# Redesigning a minibinder against a bacterial four-helix bundle

The starting design is a helical minibinder of 84 residues that rests its first and fourth helices against the target, a bacterial four-helix bundle protein.

Target sequence: MFKGPEKSRIVQLADTLADKIWDEVIKWDYFAKNTLGMQIVDAADSIGANIVESLGRFHIREQIRFLHISRGSLWETKRWLNRALRRKLLATKKFEELTGIVENLAPQLNAFITKKHNDGV

Starting binder sequence: NNLINEVYYKFYEAVDAMMDGEDYEEAVEKLYEVAKKVNPELAEIIEKARSKLEKVDFEEDEDKYEDIVFDFADEFFEALDELQ

The predicted pose of the binder on its target:
């Protein structure tokens, strides 16, 4: 459930990360785009999508499950960012920018999960 | 409930440490201490993951290492979810 007239801060941050990753991936050559690019875009888009799915669920256990899935997508996104750096598809500065957003999101998702558990019990 | 919340918090910290491929033993030990108070199965899942990770060199087989961590994360979450 969306609270108030705007998106939650966590969803906005997740979507910002996904959009920035998209902006990098579209620059990659055809092979990279259709291999690692597909993996990282899917993982990154799933972060925000699963948070939104959680907000739409009535039962707290379902909400927590979707937040866990989102956390998994965040882990996968970092995995693929590391691969993109190693394969020289990202400049170091861009890698640091994107992983900085990942590191900002992680504790917020963790706190959101524990808050949901507290509210539901 | 407060103990289960502590398990959730420490669980994600432990997985984050594992995924970074760095020294995760402190985070895992903190998780183990609270998890065994909640349910022995949770502690068993942690011990199984530790044993598997010790057999894999992160730098030699990063994919296998990460698969072990993802498998642990899913197994632990499912066991924790079933307690509720």
């Amino acid at each position: 459930m969306f609270k108030g007239p705007e998106k939650s801060r966590i969803v906005q941050l997740a979507d910002t990360l996904a959009d920035k990753i998209w902006d990098e991936v579209i620059k990659w050559d055809y092979f990279a785009k259709n291999t690692l690019g597909m993996q990282i875009v899917d993982a990154a888009d799933s972060i925000g999508a699963n948070i939104v799915e959680s907000l739409g669920r009535f039962h707290i256990r379902e909400q927590i499950r979707f937040l866990h899935i989102s956390r998994g997508s965040l882990w996968e996104t970092k995995r693929w960012l590391n691969r993109a750096l190693r394969r020289k598809l990202l400049a170091t500065k861009k890698f640091e920018e994107l992983t900085g957003i990942v590191e900002n999101l992680a504790p917020q998702l963790n706190a959101f999960i524990t808050k949901k558990h507290n509210d539901g019990v | 409930n407060n103990l289960i919340n502590e398990v959730y918090y420490k669980f994600y910290e432990a997985v984050d440490a594992m995924m970074d491929g760095e020294d995760y033993e402190e985070a895992v030990e903190k998780l183990y201490e609270v998890a065994k108070k909640v349910n022995p199965e949770l502690a068993e899942i942690i011990e199984k993951a530790r044993s598997k990770l010790e057999k894999v060199d992160f730098e030699e087989d990063e994919d296998k290492y990460e698969d072990i961590v993802f498998d642990f994360a899913d197994e632990f979450f499912e066991a924790l979810d079933e307690l509720q």

All structures and binding outcomes here are computational estimates, and none has been measured.

On binder helix 1, Tyr8 lies against target Ile64, Ile113 and His117, while Tyr12 reaches target His68, Arg71 and Trp75. On binder helix 4, Phe70 also covers target Trp75, and Phe77 meets target His68. Around this aromatic centre, the binder's acidic side chains pair with target arginines, including Arg61 and Arg65 at one end and Arg79, Arg83 and Arg86 at the other. Each design below is made from, and compared with, the best one so far, called the reference.

Design 1. Glu66→Gln removes a negative charge from binder helix 4, where the glutamate lies along target Arg79 and forms salt bridges with it and Arg83. Predicted affinity increases, and this design becomes the reference. Gln66 still rests against Arg79 without the salt bridges, and binder Asp63 gains a backbone hydrogen bond with that arginine, although binder Asn5 loses its bond to target Asn118. With other acids nearby, the charge at 66 may not have repaid the cost of shedding its surrounding water.

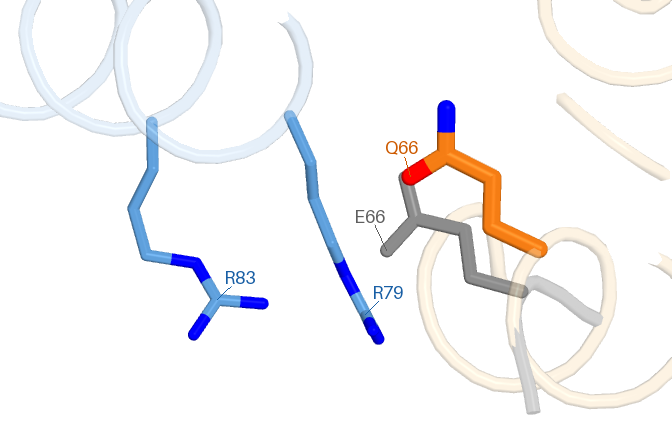
Glu66→Gln beside target Arg79 and Arg83, with the old side chain in gray, the new one in orange and target residues in blue. Only one of the repeated predictions is pictured each time, with dashes for its possible hydrogen bonds; the text goes by what most predictions agree on, which may be fewer bonds.

Design 2. Asp16→Trp replaces a helix 1 residue that forms a salt bridge with target Arg71 and a hydrogen bond with Trp75. The design ranks far worse and is dropped. The new tryptophan touches target Trp75, Val102, Glu103 and Ala106 and hydrogen-bonds to Glu103, but the salt bridge is gone, and binder Ile4, Tyr8 and Tyr12 all give up contacts. The bulky ring probably shifts the helix, costing more along its length than it gains locally.

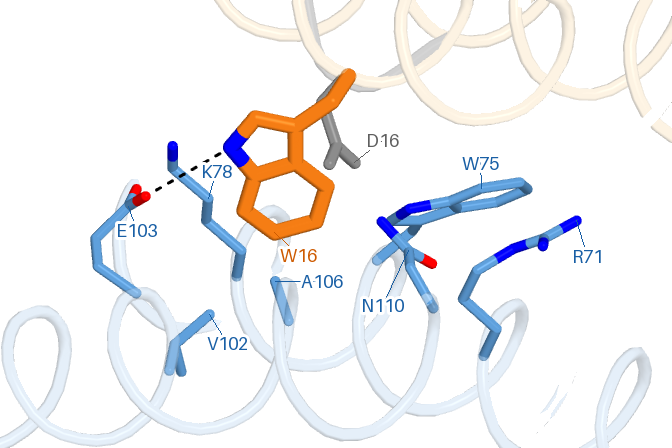
Asp16→Trp among target Arg71, Trp75, Val102, Glu103 and Ala106.

Design 3. Glu62→Tyr/Phe77→Gln alters two sites on helix 4. Binder Glu62 pairs with target Arg86, and Phe77 sits against target Ile64, Arg65 and His68. By the model, this design is much less likely to bind, so the reference stays. Tyr62 leans on target Asn82 and Arg86, while Gln77 hydrogen-bonds to His68 but no longer reaches Ile64 or Arg65. Losing the broad nonpolar face at 77 is a plausible cause, though the two changes are not separated.

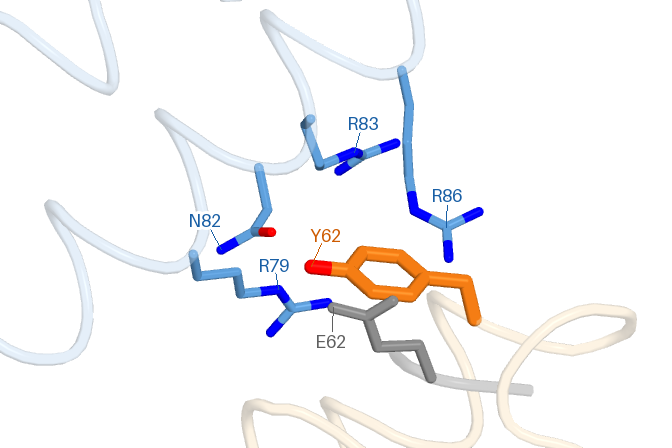
Glu62→Tyr with target Arg79, Asn82, Arg83 and Arg86.

Design 4. Asn5→Asp/Phe77→Ile changes a helix 1 asparagine that hydrogen-bonds to target His117, together with the ring that covers target Ile64, Arg65 and His68. The modelled interaction gets much weaker, and neither change is kept. Asp5 touches target Thr114 instead, and Ile77 contacts only His68. A short, branched side chain may be a poor substitute for the ring even though it is hydrophobic, but the new charge and lost bond at 5 could also contribute.

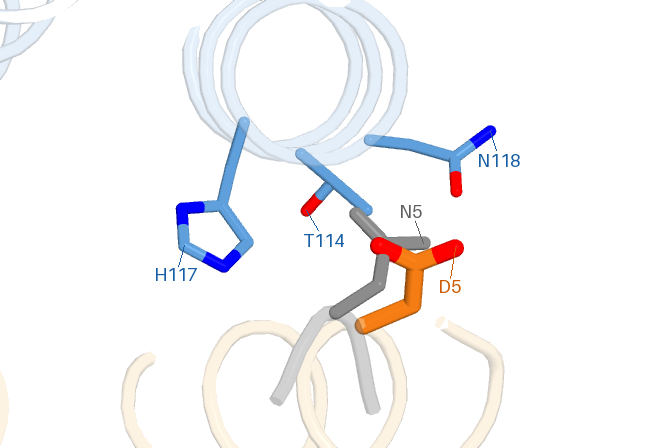
Asn5→Asp near target Thr114, His117 and Asn118.

Design 5. Glu78→Gln neutralizes a helix 4 residue that forms a salt bridge with target Arg65. Predicted affinity is essentially unchanged, and the reference keeps its glutamate. Gln78 makes no lasting contact with the target. The salt bridge therefore seems to be worth little, as is common where water competes for the charges.

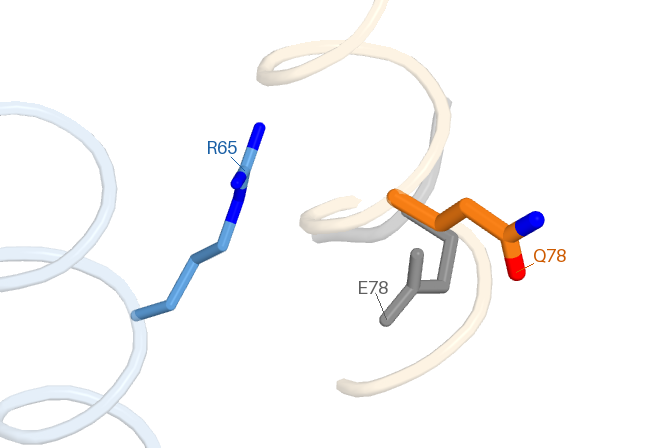
Glu78→Gln beside target Arg65.

Design 6. Val15→Tyr enlarges a helix 1 side chain that rests on target Trp75. The change is expected to hurt badly and is discarded. The model cannot place this binder reliably, so there are no new contacts to read. Most likely, a space that suits valine is too tight for tyrosine.

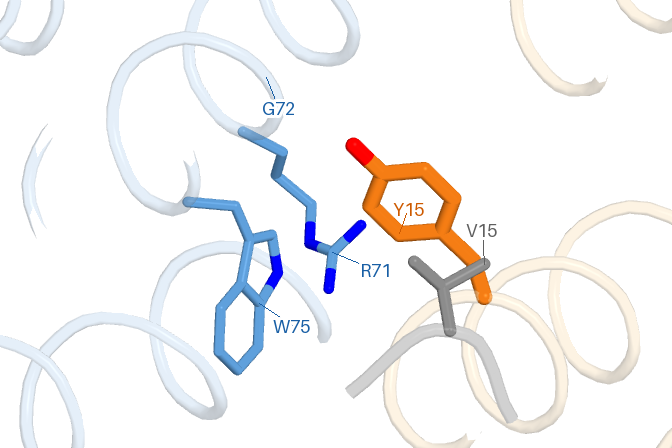
Val15→Tyr with target Arg71, Gly72 and Trp75.

Design 7. Ala14→Val/Glu62→Ile changes a helix 1 alanine with no steady target contact and the glutamate paired with target Arg86. The design ranks about level with the reference, which stays. Val14 remains out of contact, and Ile62 only grazes Arg86. This salt bridge also looks dispensable, which points toward position 77 as the trouble in design 3, although tyrosine at 62 could behave differently from isoleucine.

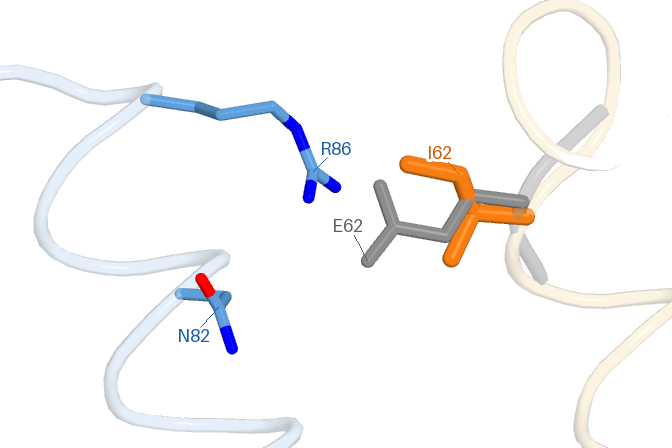
Glu62→Ile near target Asn82 and Arg86.

Design 8. Tyr12→Asp puts a small acid in place of a ring that hydrogen-bonds to target His68 and lies against His68, Arg71, Trp75, Asn110 and Ile113. Predicted affinity decreases sharply, and the change is rejected. Asp12 reaches only Asn110, with which it forms a hydrogen bond, and binder Asp16 trades target Arg71 and Trp75 for Lys78. Despite the positive charge nearby, this site appears to need a large, mostly nonpolar side chain.

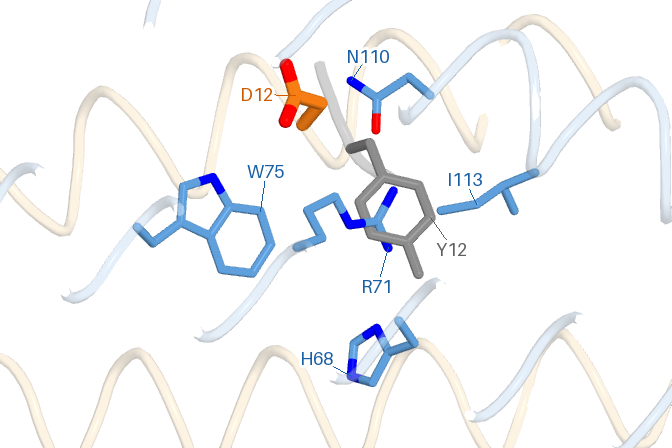
Tyr12→Asp among target His68, Arg71, Trp75, Asn110 and Ile113.

Design 9. Asn1→Ser/Tyr12→Phe changes the binder's first residue, which touches target Val121, and removes the hydroxyl from the tyrosine bonded to target His68. The modelled interaction gets stronger, and both changes enter the reference. Ser1 has no stable contact, while Phe12 keeps target Trp75, Asn110 and Ile113. Binder Tyr8 leaves target Ile64 and takes over the hydrogen bond to His68, and binder Asn5 regains its bond to target Asn118. Removing the hydroxyl may let the two rings share this surface better, though a contribution from Ser1 cannot be excluded.

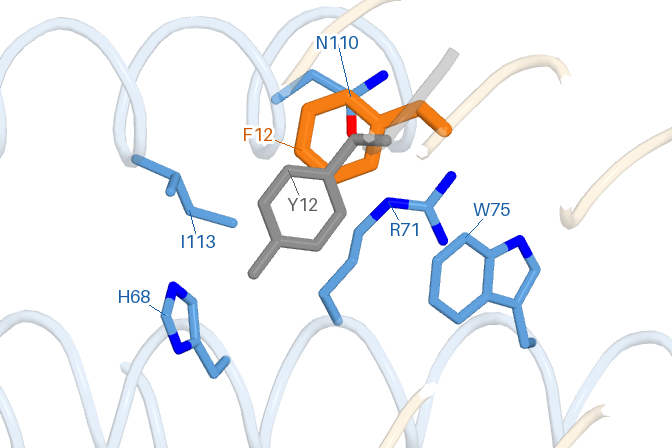
Tyr12→Phe among target His68, Arg71, Trp75, Asn110 and Ile113.

Design 10. Tyr8→Arg replaces the ring that now hydrogen-bonds to target His68 and also touches Ile113, Thr114 and His117. The design is far less likely to bind, by the model, and Tyr8 is retained. No dependable binding arrangement emerges. Arginine presumably loses the ring's fit while bringing positive charge toward a face already rich in it.

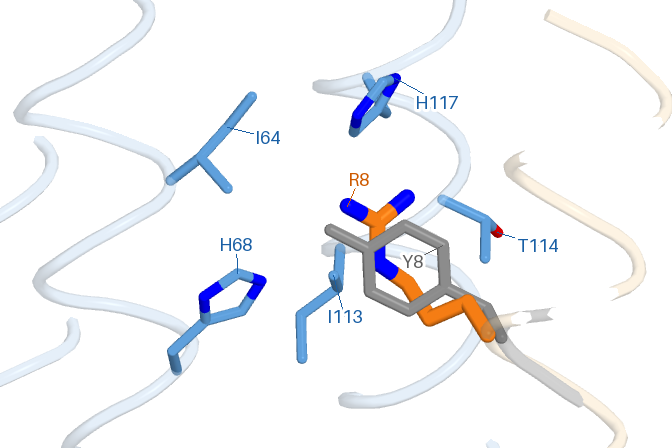
Tyr8→Arg, laid onto the earlier design's pose, with target Ile64, His68, Ile113, Thr114 and His117.

Design 11. Asp16→Glu/Phe77→Glu lengthens the acid that engages target Arg71 and Trp75, and replaces a ring now lying against target His68, Arg71 and Trp75. It ranks much worse, and the reference stands. Again the model settles on no reliable placement. Every design that replaces Phe77 has fared poorly, suggesting that the ring matters, but each carries a second change, and here the longer acid at 16 could share the blame.

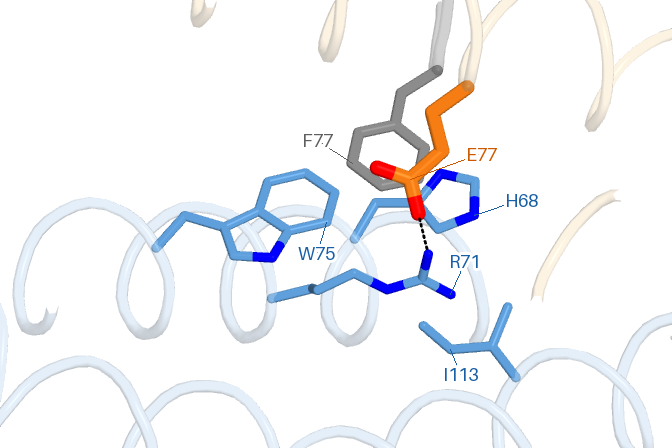
Phe77→Glu with target His68, Arg71, Trp75 and Ile113.

Design 12. Phe12→Tyr/Gln66→Glu restores two starting residues. In the reference, Phe12 touches target Trp75, Asn110 and Ile113, and Gln66 hydrogen-bonds to target Arg79. Predicted affinity decreases, so Phe12 and Gln66 stay. Tyr12 reclaims target His68 from binder Tyr8, and Glu66 recovers its salt bridges with target Arg79 and Arg83. Since Ser1 is still present, it seems unable to explain the earlier gains alone, and the restored polar contacts appear to be no net advantage.

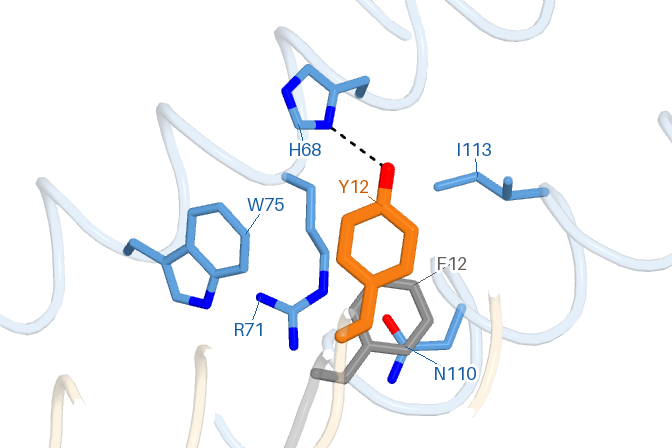
Phe12→Tyr among target His68, Arg71, Trp75, Asn110 and Ile113.

Design 13. Asp81→Leu changes a residue near the end of helix 4 that hydrogen-bonds to target His68 and has a backbone hydrogen bond with Arg61. The design ranks better and becomes the reference. Leu81 keeps the backbone bond and settles against target Arg61, Ile64 and Arg65, while binder Glu62 and Glu78 regain salt bridges with target Arg83 and Arg65, respectively. Arginine has a hydrocarbon stem beneath its charged tip, and these stems, together with Ile64, probably form a nonpolar patch that suits leucine.

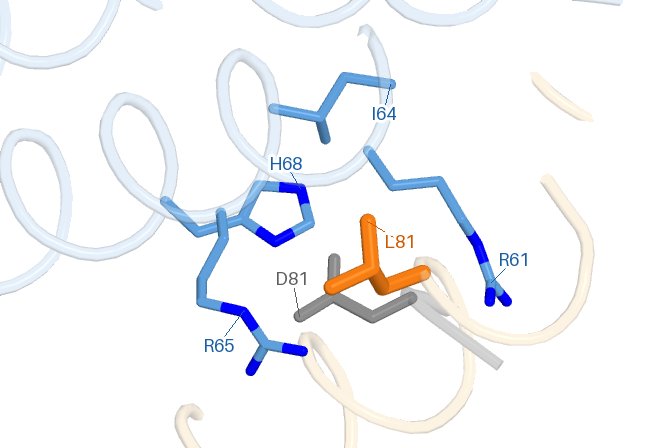
Asp81→Leu with target Arg61, Ile64, Arg65 and His68.

Design 14. Phe58→Tyr adds a hydroxyl to a binder loop residue that has no regular contact with the target. The change is expected to make little difference and is not adopted. Tyr58 also stays clear of the target. Elsewhere, binder Met19 gains packing while binder Tyr9 and Gln66 lose hydrogen bonds, shifts that may be minor or may cancel.

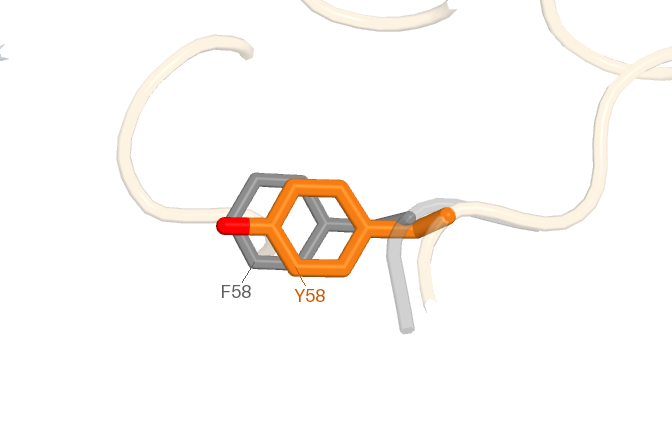
Phe58→Tyr, with no target residue close enough to draw.

Design 15. Glu22→Gly removes the side chain of another binder loop residue without a steady target partner. The modelled interaction is about as strong as before, and the reference is unchanged. Gly22 finds no partner either, although some contacts shift elsewhere. The loop presumably tolerates the extra flexibility.

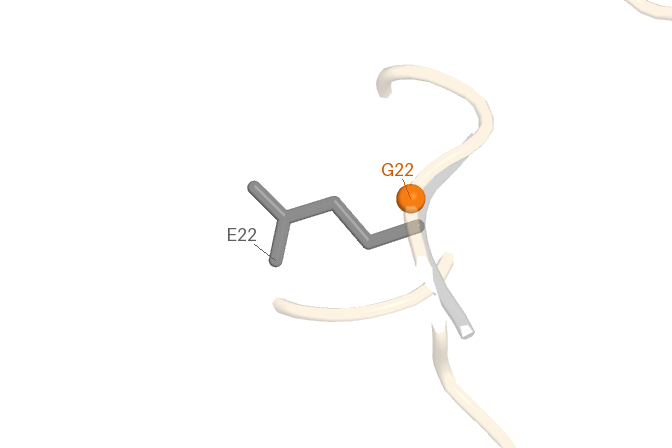
Glu22→Gly, with no target residue near enough to appear.

Design 16. Ile45→Leu/Tyr65→Met changes residues on binder helices 3 and 4, neither in sustained contact with the target. Predicted affinity decreases greatly, and both changes are dropped. The new side chains also stay off the target, yet binder Tyr8 loses target His68, which now hydrogen-bonds to binder Asp74, and binder Tyr9 loses its bond to target Thr114. Direct contacts do not explain the result; altered packing within the binder may shift its binding helices.

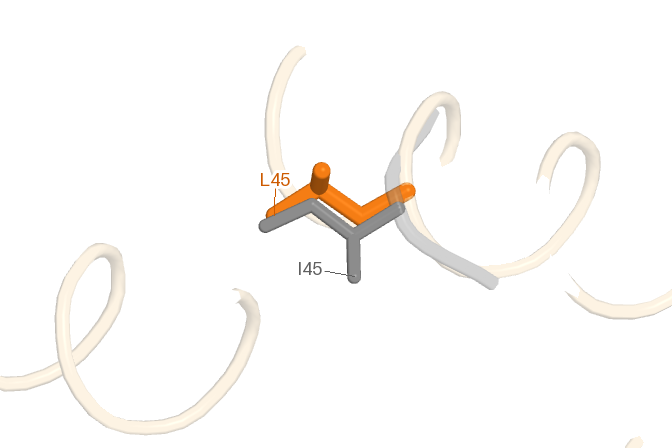
Ile45→Leu, with no target residue within drawing range.

The best design overall is design 13, which carries Asn1→Ser/Tyr12→Phe/Glu66→Gln/Asp81→Leu. It ranks far better than the start, and its interface is predicted with confidence.

Final binder sequence: SNLINEVYYKFFEAVDAMMDGEDYEEAVEKLYEVAKKVNPELAEIIEKARSKLEKVDFEEDEDKYQDIVFDFADEFFEALLELQ

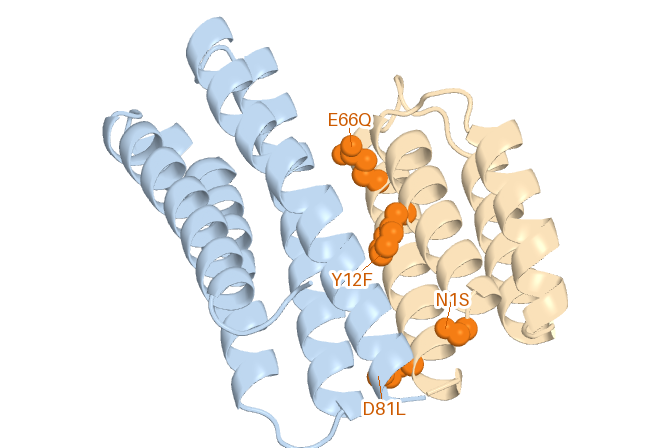
The final complex, with the target in pale blue, the binder in pale orange and side chains that differ from the start as orange spheres.

The predictions favor a binder that lays aromatic rings over target His68, Trp75 and Ile113. In the best design, Tyr8 supplies both packing and hydrogen bonds to target His68 and His117, while Phe12 and Phe77 supply nonpolar faces. Binder Phe70 also covers Trp75, though it is never varied. Beside that tryptophan, compact residues are preferred to large rings, with valine at binder position 15 and aspartate at 16.

Toward the edges, the predictions favor leucine at binder position 81, against target Ile64 and the neighbouring arginines, and neutral glutamine at 66, against target Arg79. Acidic residues complement this positively charged rim, but the salt bridges from 62 and 78 each appear dispensable, and the loop changes at 22 and 58 offer no gain. By the model, the things to avoid are charged or smaller replacements for the central rings, bulky aromatics at 15 and 16, and the assumption that helix positions such as 45 and 65 are free to change because they do not touch the target.